# Side-chain swaps in a minibinder against a Gemmatimonadota response regulator

The target, a response regulator from Gemmatimonadota or one domain of it: MAFSPPPPAEAPSYPSLADRPRQARVPRISPVRTDEHPDPSRAPLVLIAEDHEDSRDALRTLLDAFGYRVVEACNGRQAVELARAERPDLILMDMMMPQVDGFQATREIRSIESLHGVPIVALTAMEGARDRVMQAGCDDMVPKPLDVRAFLDRVRVWTTPGRAT

The starting binder, 79 residues long: SESSEEVQFIVMEIIRKIVRLKKKYKKTGKLDKEEIKEIIKKIEKLLKRLSDDENEDLRRVLRKLLRKLKKILAKVEEQ

Here is the predicted structure of the unmutated complex.
Amino acid sequence: MAFSPPPPAEAPSYPSLADRPRQARVPRISPVRTDEHPDPSRAPLVLIAEDHEDSRDALRTLLDAFGYRVVEACNGRQAVELARAERPDLILMDMMMPQVDGFQATREIRSIESLHGVPIVALTAMEGARDRVMQAGCDDMVPKPLDVRAFLDRVRVWTTPGRAT
Amino acid sequence: SESSEEVQFIVMEIIRKIVRLKKKYKKTGKLDKEEIKEIIKKIEKLLKRLSDDENEDLRRVLRKLLRKLKKILAKVEEQ
Repeated sequence: MAFSPPPPAEAPSYPSLADRPRQARVPRISPVRTDEHPDPSRAPLVLIAEDHEDSRDALRTLLDAFGYRVVEACNGRQAVELARAERPDLILMDMMMPQVDGFQATREIRSIESLHGVPIVALTAMEGARDRVMQAGCDDMVPKPLDVRAFLDRVRVWTTPGRAT
Repeated sequence: SESSEEVQFIVMEIIRKIVRLKKKYKKTGKLDKEEIKEIIKKIEKLLKRLSDDENEDLRRVLRKLLRKLKKILAKVEEQ
């Protein structure tokens, strides 16, 4: 078990990405890229935080086929640890994980200054969750069960270079 | 639409079969040639249904999976 530094003695205020200029990042809808042989060393790195193994395996299979590198977390604690260690280009966060759930993991990641710019896309079955998900610091939401086309489109939007519109 | 939902269902069936194939290989070190052929046939059938431009992202994913499976099948058949 790794030792953690002690928390600050003061009651910290955690500005969320929702409190920053909200137009700084706007998803761009773009044509499908046709690069069949991407350089794997330059492929975007996607962190999957999902506690169900079969769901995690399916997500990895889809993303690998779409041309991404993948790291996997099976709970919110691992998600925070791997986000810090790997500095991914996108985090896909299941919001309803046991122990450290996705909401808590998102807030913790947003408290890490070096990770403020990393997009976090929530995966959730919760109806009416959009406001809550965005309040926690997520940048987008994809409902479960996943529509594969919508899912791939959302991932492409958040991982495509030059997507400020 | 109804055809969109059917396509989604078929894609997820294909993905689940690939995941199962990977798990069996991890556990046993062996790849079932007939199971690989079955998955290839399902992908080829779905690609024929998706021949228009509407599904380009999905077709790209399916073509990549197909290429990988055909390479694996060729290696299994060489031995």

The site combined a helical stretch of the target, running from acidic Asp54 and Asp57 to nonpolar Leu62, Ala65 and Phe66, with a second stretch from Leu146 to Arg156. The binder faced it with helices 1 and 3 and a loop. All structures and binding changes here came from computation, with nothing measured at the bench.

## Design 1: Val19Ala and Arg60Glu

Binder Val19 rested against target Asp57, and binder Arg60 against target Phe66. Together, the swaps left predicted affinity about unchanged, and the starting binder remained the running best.

Ala19 kept its contact, while Glu60 had no steady partner. Binder Lys23 traded a salt bridge with target Asp54 for one with Glu53, so gains and losses may have balanced.

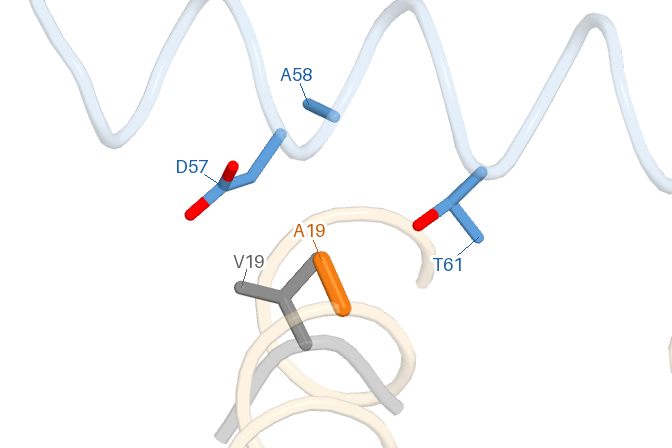
Val19Ala near target Asp57, Ala58 and Thr61, with the old side chain gray, the new one orange and target residues blue. Dashes in these pictures mark polar contacts in a single prediction; the text goes by what most predictions agree on, which may be fewer bonds.

## Design 2: Ile15Phe and Asn55Tyr

Binder Ile15 nestled against target Ala58, Thr61 and Leu62, while loop residue Asn55 hydrogen-bonded to target Arg149. In predicted binding, the advantage went to the running best by a wide margin.

No reliable pose emerged. Either aromatic ring might have been too bulky for its place.

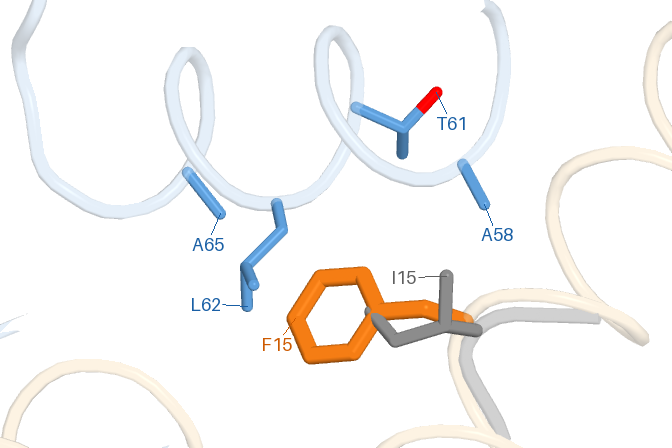
Ile15Phe beside target Ala58, Thr61, Leu62 and Ala65.

## Design 3: Ser4Trp and Val61Met

Binder Ser4 hydrogen-bonded to target Arg149, and binder Val61 lay against target Ala65 and Phe66. With both swaps included, the binder was expected to underperform the running best.

Trp4 spread across target residues 147 to 149 and hydrogen-bonded to Asp147 instead. Met61 kept both neighbors, but binder Arg60 left target Phe66. The added bulk apparently did not repay the disturbance.

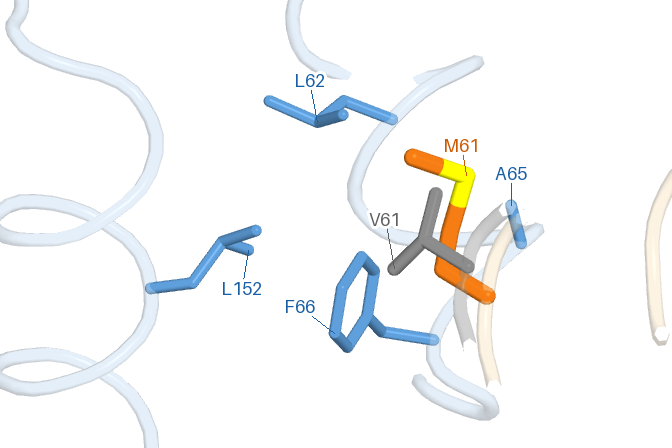
Val61Met among target Leu62, Ala65, Phe66 and Leu152.

## Design 4: Lys27Arg and Glu54Lys

Binder Lys27 had no steady partner on the target, and binder Glu54 only grazed target Arg149. When the binder carried both swaps, its predicted affinity rose, making it the new running best.

Arg27 still made no lasting contact, and Lys54 still only brushed Arg149. These contacts did not explain the gain, and neither swap could be credited alone.

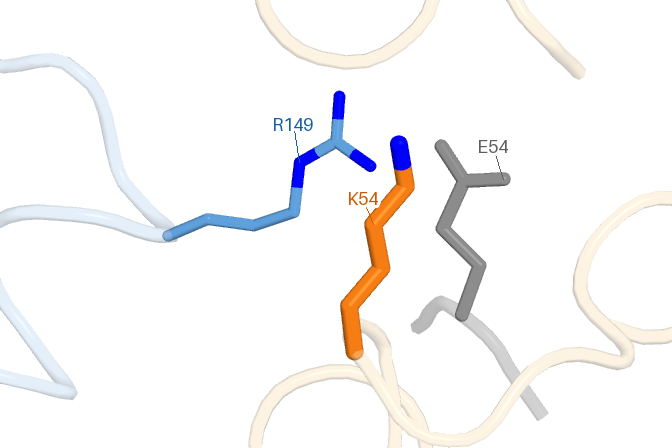
Glu54Lys near target Arg149.

## Design 5: Val61Met

In the running best, binder Val61 fitted against target Ala65, Phe66 and Leu152. What this swap did on its own to modelled binding was reduce it sharply.

Met61 kept Ala65 and Leu152 but lost Phe66. A long, flexible chain probably filled this nonpolar space less neatly than compact valine.

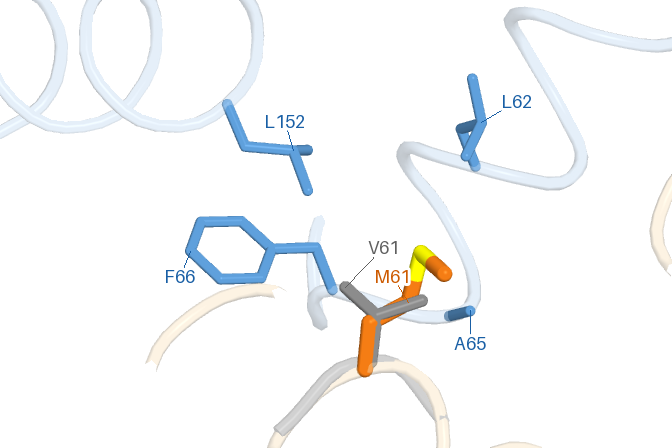
Val61Met by target Ala65, Phe66 and Leu152, with the old binder laid onto the new pose.

## Design 6: Val11Ile and Arg60Gln

Binder Val11 touched target Val148, while binder Arg60 lay on target Phe66 and hydrogen-bonded to its backbone. The pair compromised predicted affinity.

Ile11 and Gln60 barely reached those partners. Binder Gln8 also lost its bond to the target's Leu146 backbone and gained one to that of Arg149. Looser packing at either swapped position could have been responsible.

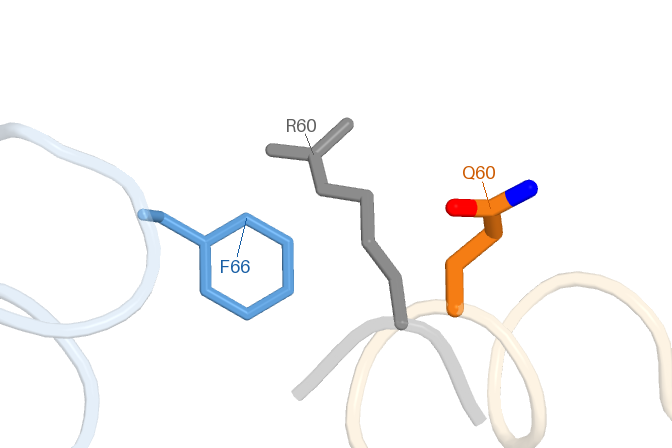
Arg60Gln beside target Phe66.

## Design 7: Lys23Tyr

Binder Lys23 leaned on target Glu53 and formed salt bridges with target Asp54 and Asp57. Here the swap lowered predicted affinity steeply.

The variant could not be placed with confidence. Tyrosine removed a positive charge facing three carboxylates, the likely cause of the drop.

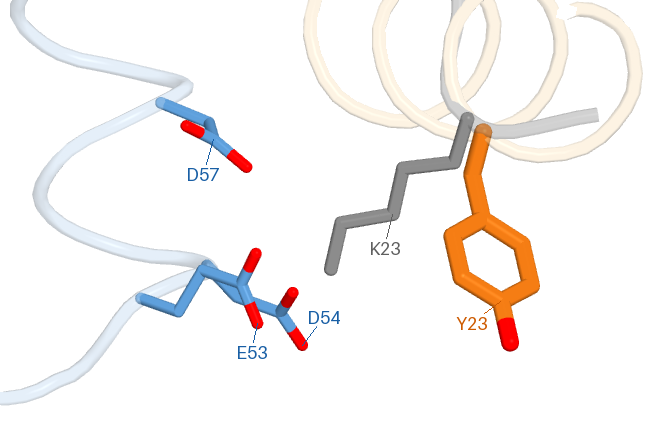
Lys23Tyr, laid onto the earlier pose, facing target Glu53, Asp54 and Asp57.

## Design 8: Ile15Asn and Leu58Val

Binder Ile15 contacted target Ala58, Thr61 and Leu62, and binder Leu58 lay along target Arg149. The computed binding comparison strongly favored the running best.

No dependable pose was found. Asparagine brought a polar amide to a largely nonpolar patch, and valine shortened the reach toward Arg149. Either could have mattered.

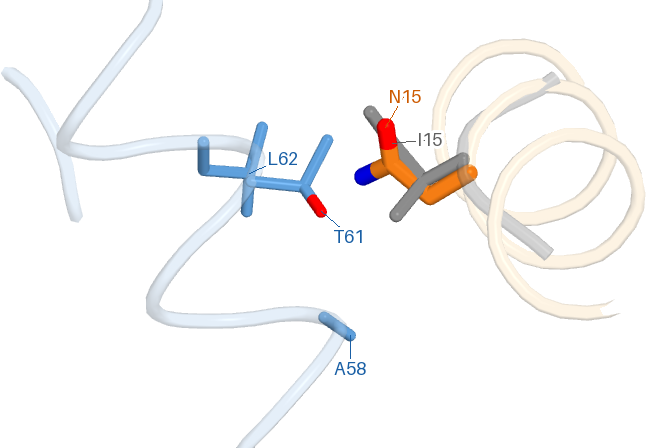
Ile15Asn, laid onto the earlier pose, by target Ala58, Thr61 and Leu62.

## Design 9: Ser4His and Ile18Ala

Binder Ser4 hydrogen-bonded to target Arg149, while binder Ile18 just brushed target Thr61. With these swaps, the binder was predicted to fall far short of the running best.

His4 bonded to target Asp147, Ala18 lost touch, and the pose moved, taking binder Val11 off target Val148. As with tryptophan, a ring at position 4 had switched partners, hinting that small serine fitted better, though neither ring was tested alone.

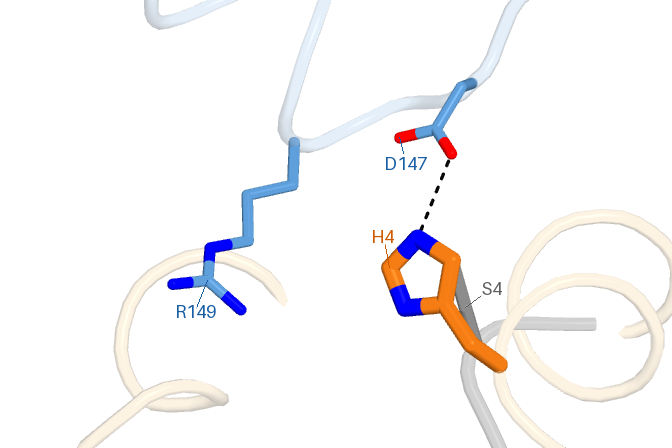
Ser4His near target Asp147 and Arg149.

## Design 10: Val7Leu

Binder Val7 sat against target Arg149. Once the binder carried leucine there, its modelled affinity fell heavily.

Leu7 found no steady contact, and the binder shifted, breaking the bond from its Gln8 to the target's Leu146 backbone. The longer side chain probably did not fit where valine had.

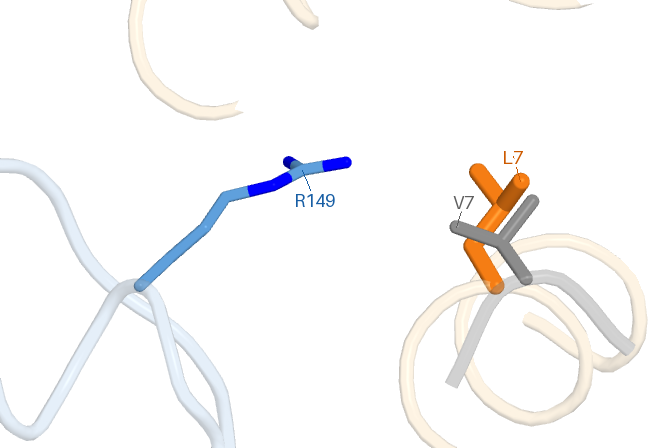
Val7Leu near target Arg149, with the old binder laid onto the new pose.

## Design 11: Arg60Glu

Binder Arg60 both covered target Phe66 and hydrogen-bonded to its backbone. The effect of this lone swap on predicted binding was a large reduction.

Glu60 still touched Phe66, but a carboxylate cannot donate a hydrogen bond, and binder Asp57 lost its salt bridge to target Arg156. The same swap had been tolerated alongside Val19Ala in the starting binder, which lacked that backbone bond, so its cost seemed to depend on context.

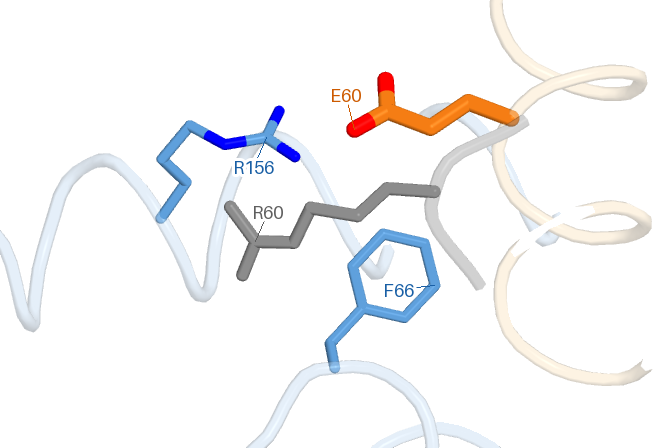
Arg60Glu near target Phe66 and Arg156.

## Design 12: Gln8Leu and Met12Phe

Binder Gln8 hydrogen-bonded to the backbone of target Leu146 and Val148, and binder Met12 rested on that valine. These swaps severely compromised computed affinity.

No trustworthy pose remained. Leucine's side chain cannot form hydrogen bonds, a plausible cause, although crowding by Phe12 could not be excluded.

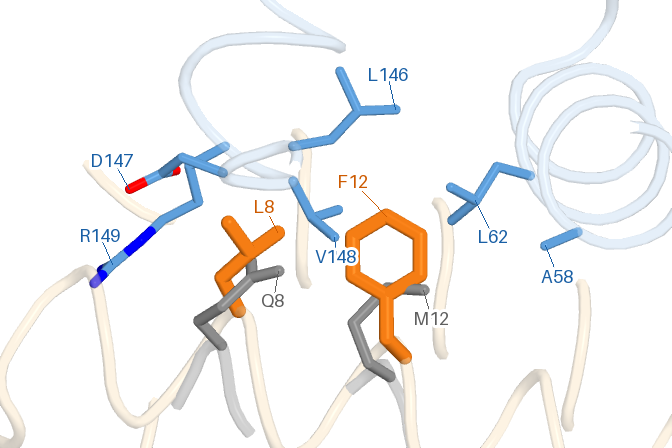
Gln8Leu and Met12Phe, laid onto the earlier pose, near target Leu146, Asp147 and Val148.

## Design 13: Val11Met and Val61Asn

Binder Val11 met target Val148, and binder Val61 met target Ala65, Phe66 and Leu152. Changing both lowered predicted affinity greatly.

Met11 reached Phe66 as well as Val148, but Asn61 retained only Phe66. Placing an amide among nonpolar neighbors may have cost more than the added contact returned.

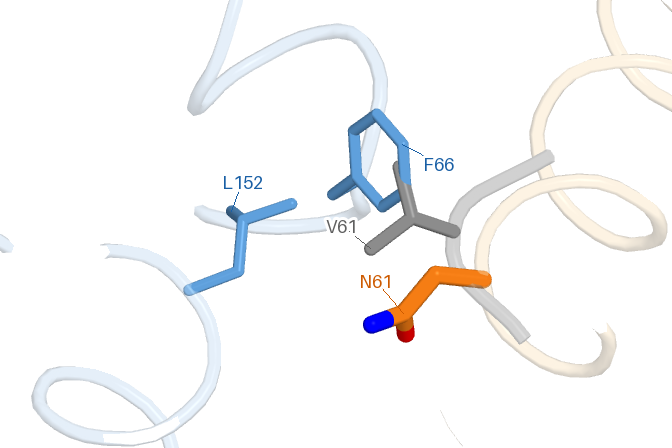
Val61Asn by target Phe66 and Leu152, with the old binder laid onto the new pose.

## Design 14: Ser3Asp and Phe9Asp

Neither Ser3 nor Phe9 of the binder touched the target steadily. In modelled binding, the advantage went to the variant, which became the running best.

Neither aspartate made a steady contact, so any benefit was presumably indirect. Negative charge near a helix's amino terminus often stabilizes it, which is one untested explanation.

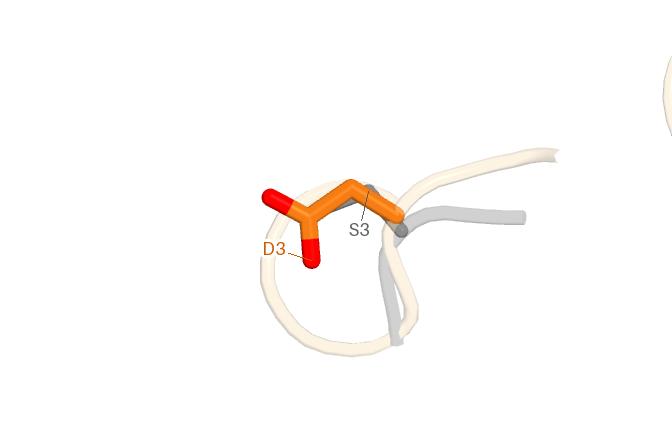
Ser3Asp, with the old binder laid onto the new pose and no target residue close enough to draw.

## Design 15: Asp57Trp and Lys64Val

Binder Asp57 touched target Phe66 and Leu152 and formed a salt bridge with target Arg156, despite the like charge of target Asp153 nearby. Binder Lys64 lay on target Ala65. With both replaced, the binder was expected to trail the running best by far.

Trp57 settled on target Val148 and Arg149, and Val64 touched Ala65 and Phe66. The pose shifted, pulling binder Ser4 and Val7 off Arg149. The lost bridge and added bulk were plausible causes.

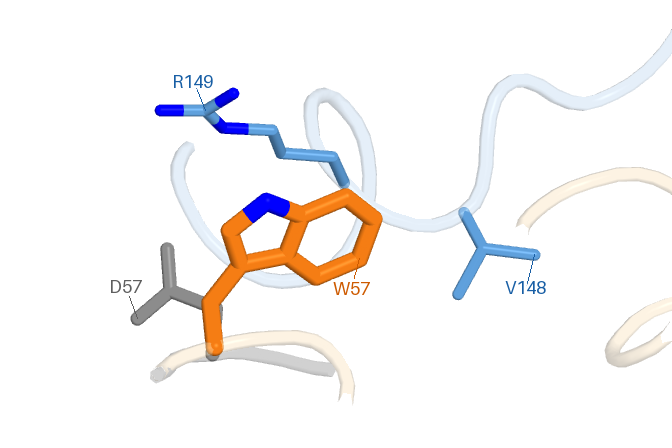
Asp57Trp by target Val148 and Arg149, with the old binder laid onto the new pose.

## Design 16: Val61Thr

Binder Val61 still occupied the space between target Ala65, Phe66 and Leu152. With threonine there, predicted affinity fell a long way.

The resulting pose was uncertain. Threonine has nearly valine's shape but trades a methyl for a hydroxyl, suggesting that this spot needed nonpolar character as well as the compactness methionine lacked.

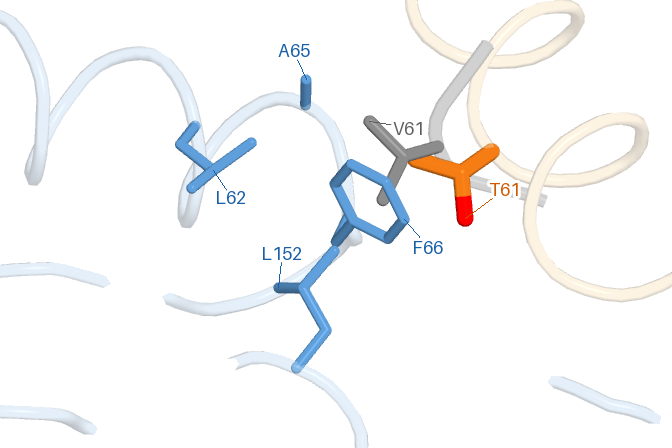
Val61Thr among target Leu62, Ala65, Phe66 and Leu152.

## Design 17: Leu58Phe

Binder Leu58 ran alongside target Arg149. What phenylalanine did to computed binding was weaken it greatly.

Phe58 kept Arg149 and added target Phe66, but the pose changed. Binder Ser4 and Val7 lost Arg149, and binder Val11 lost target Val148, as though the ring had levered helix 1 away.

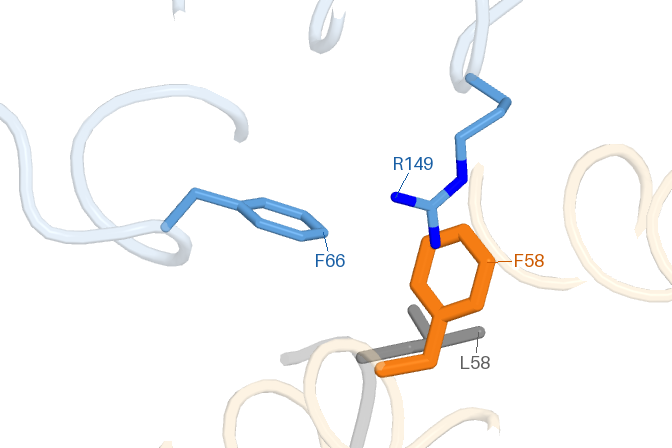
Leu58Phe by target Phe66 and Arg149, with the old binder laid onto the new pose.

## Design 18: Gln8Asn

Binder Gln8 hydrogen-bonded to the backbone of target Leu146 and Val148 and pressed against Asp147 and Val148. The swap boosted predicted affinity and was kept.

Asn8 preserved both hydrogen bonds and the Asp147 contact, giving up only the packing against Val148. One methylene shorter, it may have held the same bonds with less flexibility to lose.

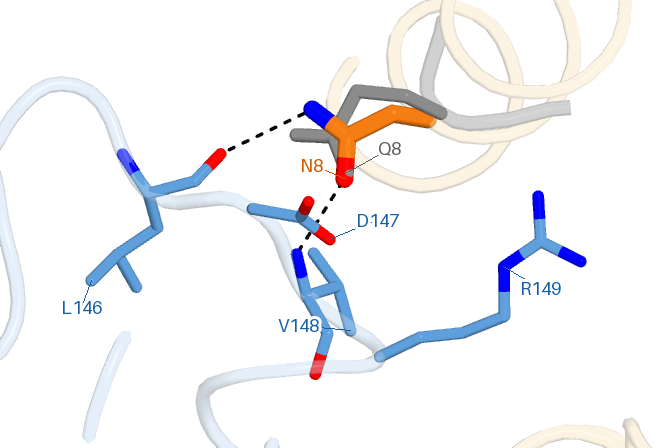
Gln8Asn beside target Leu146, Asp147, Val148 and Arg149.

## The final binder

Design 18 was the best overall, carrying Ser3Asp, Gln8Asn, Phe9Asp, Lys27Arg and Glu54Lys. It had a confidently modelled interface and was predicted to bind far better than the starting binder.

Its sequence: SEDSEEVNDIVMEIIRKIVRLKKKYKRTGKLDKEEIKEIIKKIEKLLKRLSDDKNEDLRRVLRKLLRKLKKILAKVEEQ

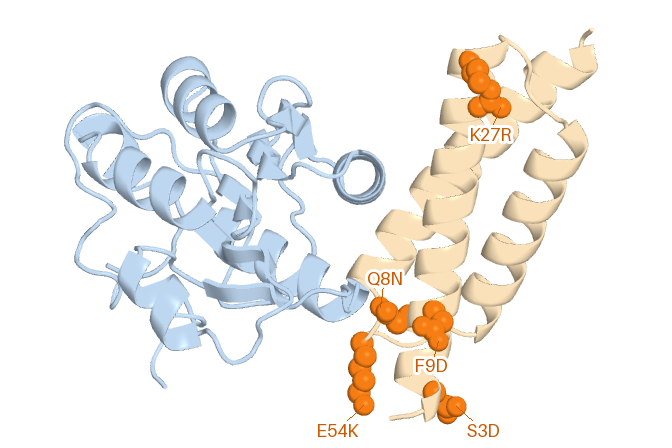
The final complex, with the target pale blue, the binder pale orange and side chains changed from the start as orange spheres.

## What this target wants

The predictions favored compact nonpolar side chains in the middle of the interface, especially binder Val61 against target Ala65, Phe66 and Leu152, and binder Val7 and Leu58 against target Arg149. Binder Val11 and Ile15 also looked worth keeping, though they were only changed in pairs.

Around these, the predictions favored matched polar groups: a short amide at binder position 8 for the target's Leu146 and Val148 backbone, Lys23 for the target's acidic cluster, and Arg60 for its Phe66 backbone. Paired swaps gave weaker support for binder Ser4 facing target Arg149 and binder Asp57 facing target Arg156.

They argued against added bulk at snug positions, polar groups at binder position 61, and giving up the charge at position 23. The predicted gains came from shortening one amide while keeping its hydrogen bonds, and from swaps that scarcely touched the target.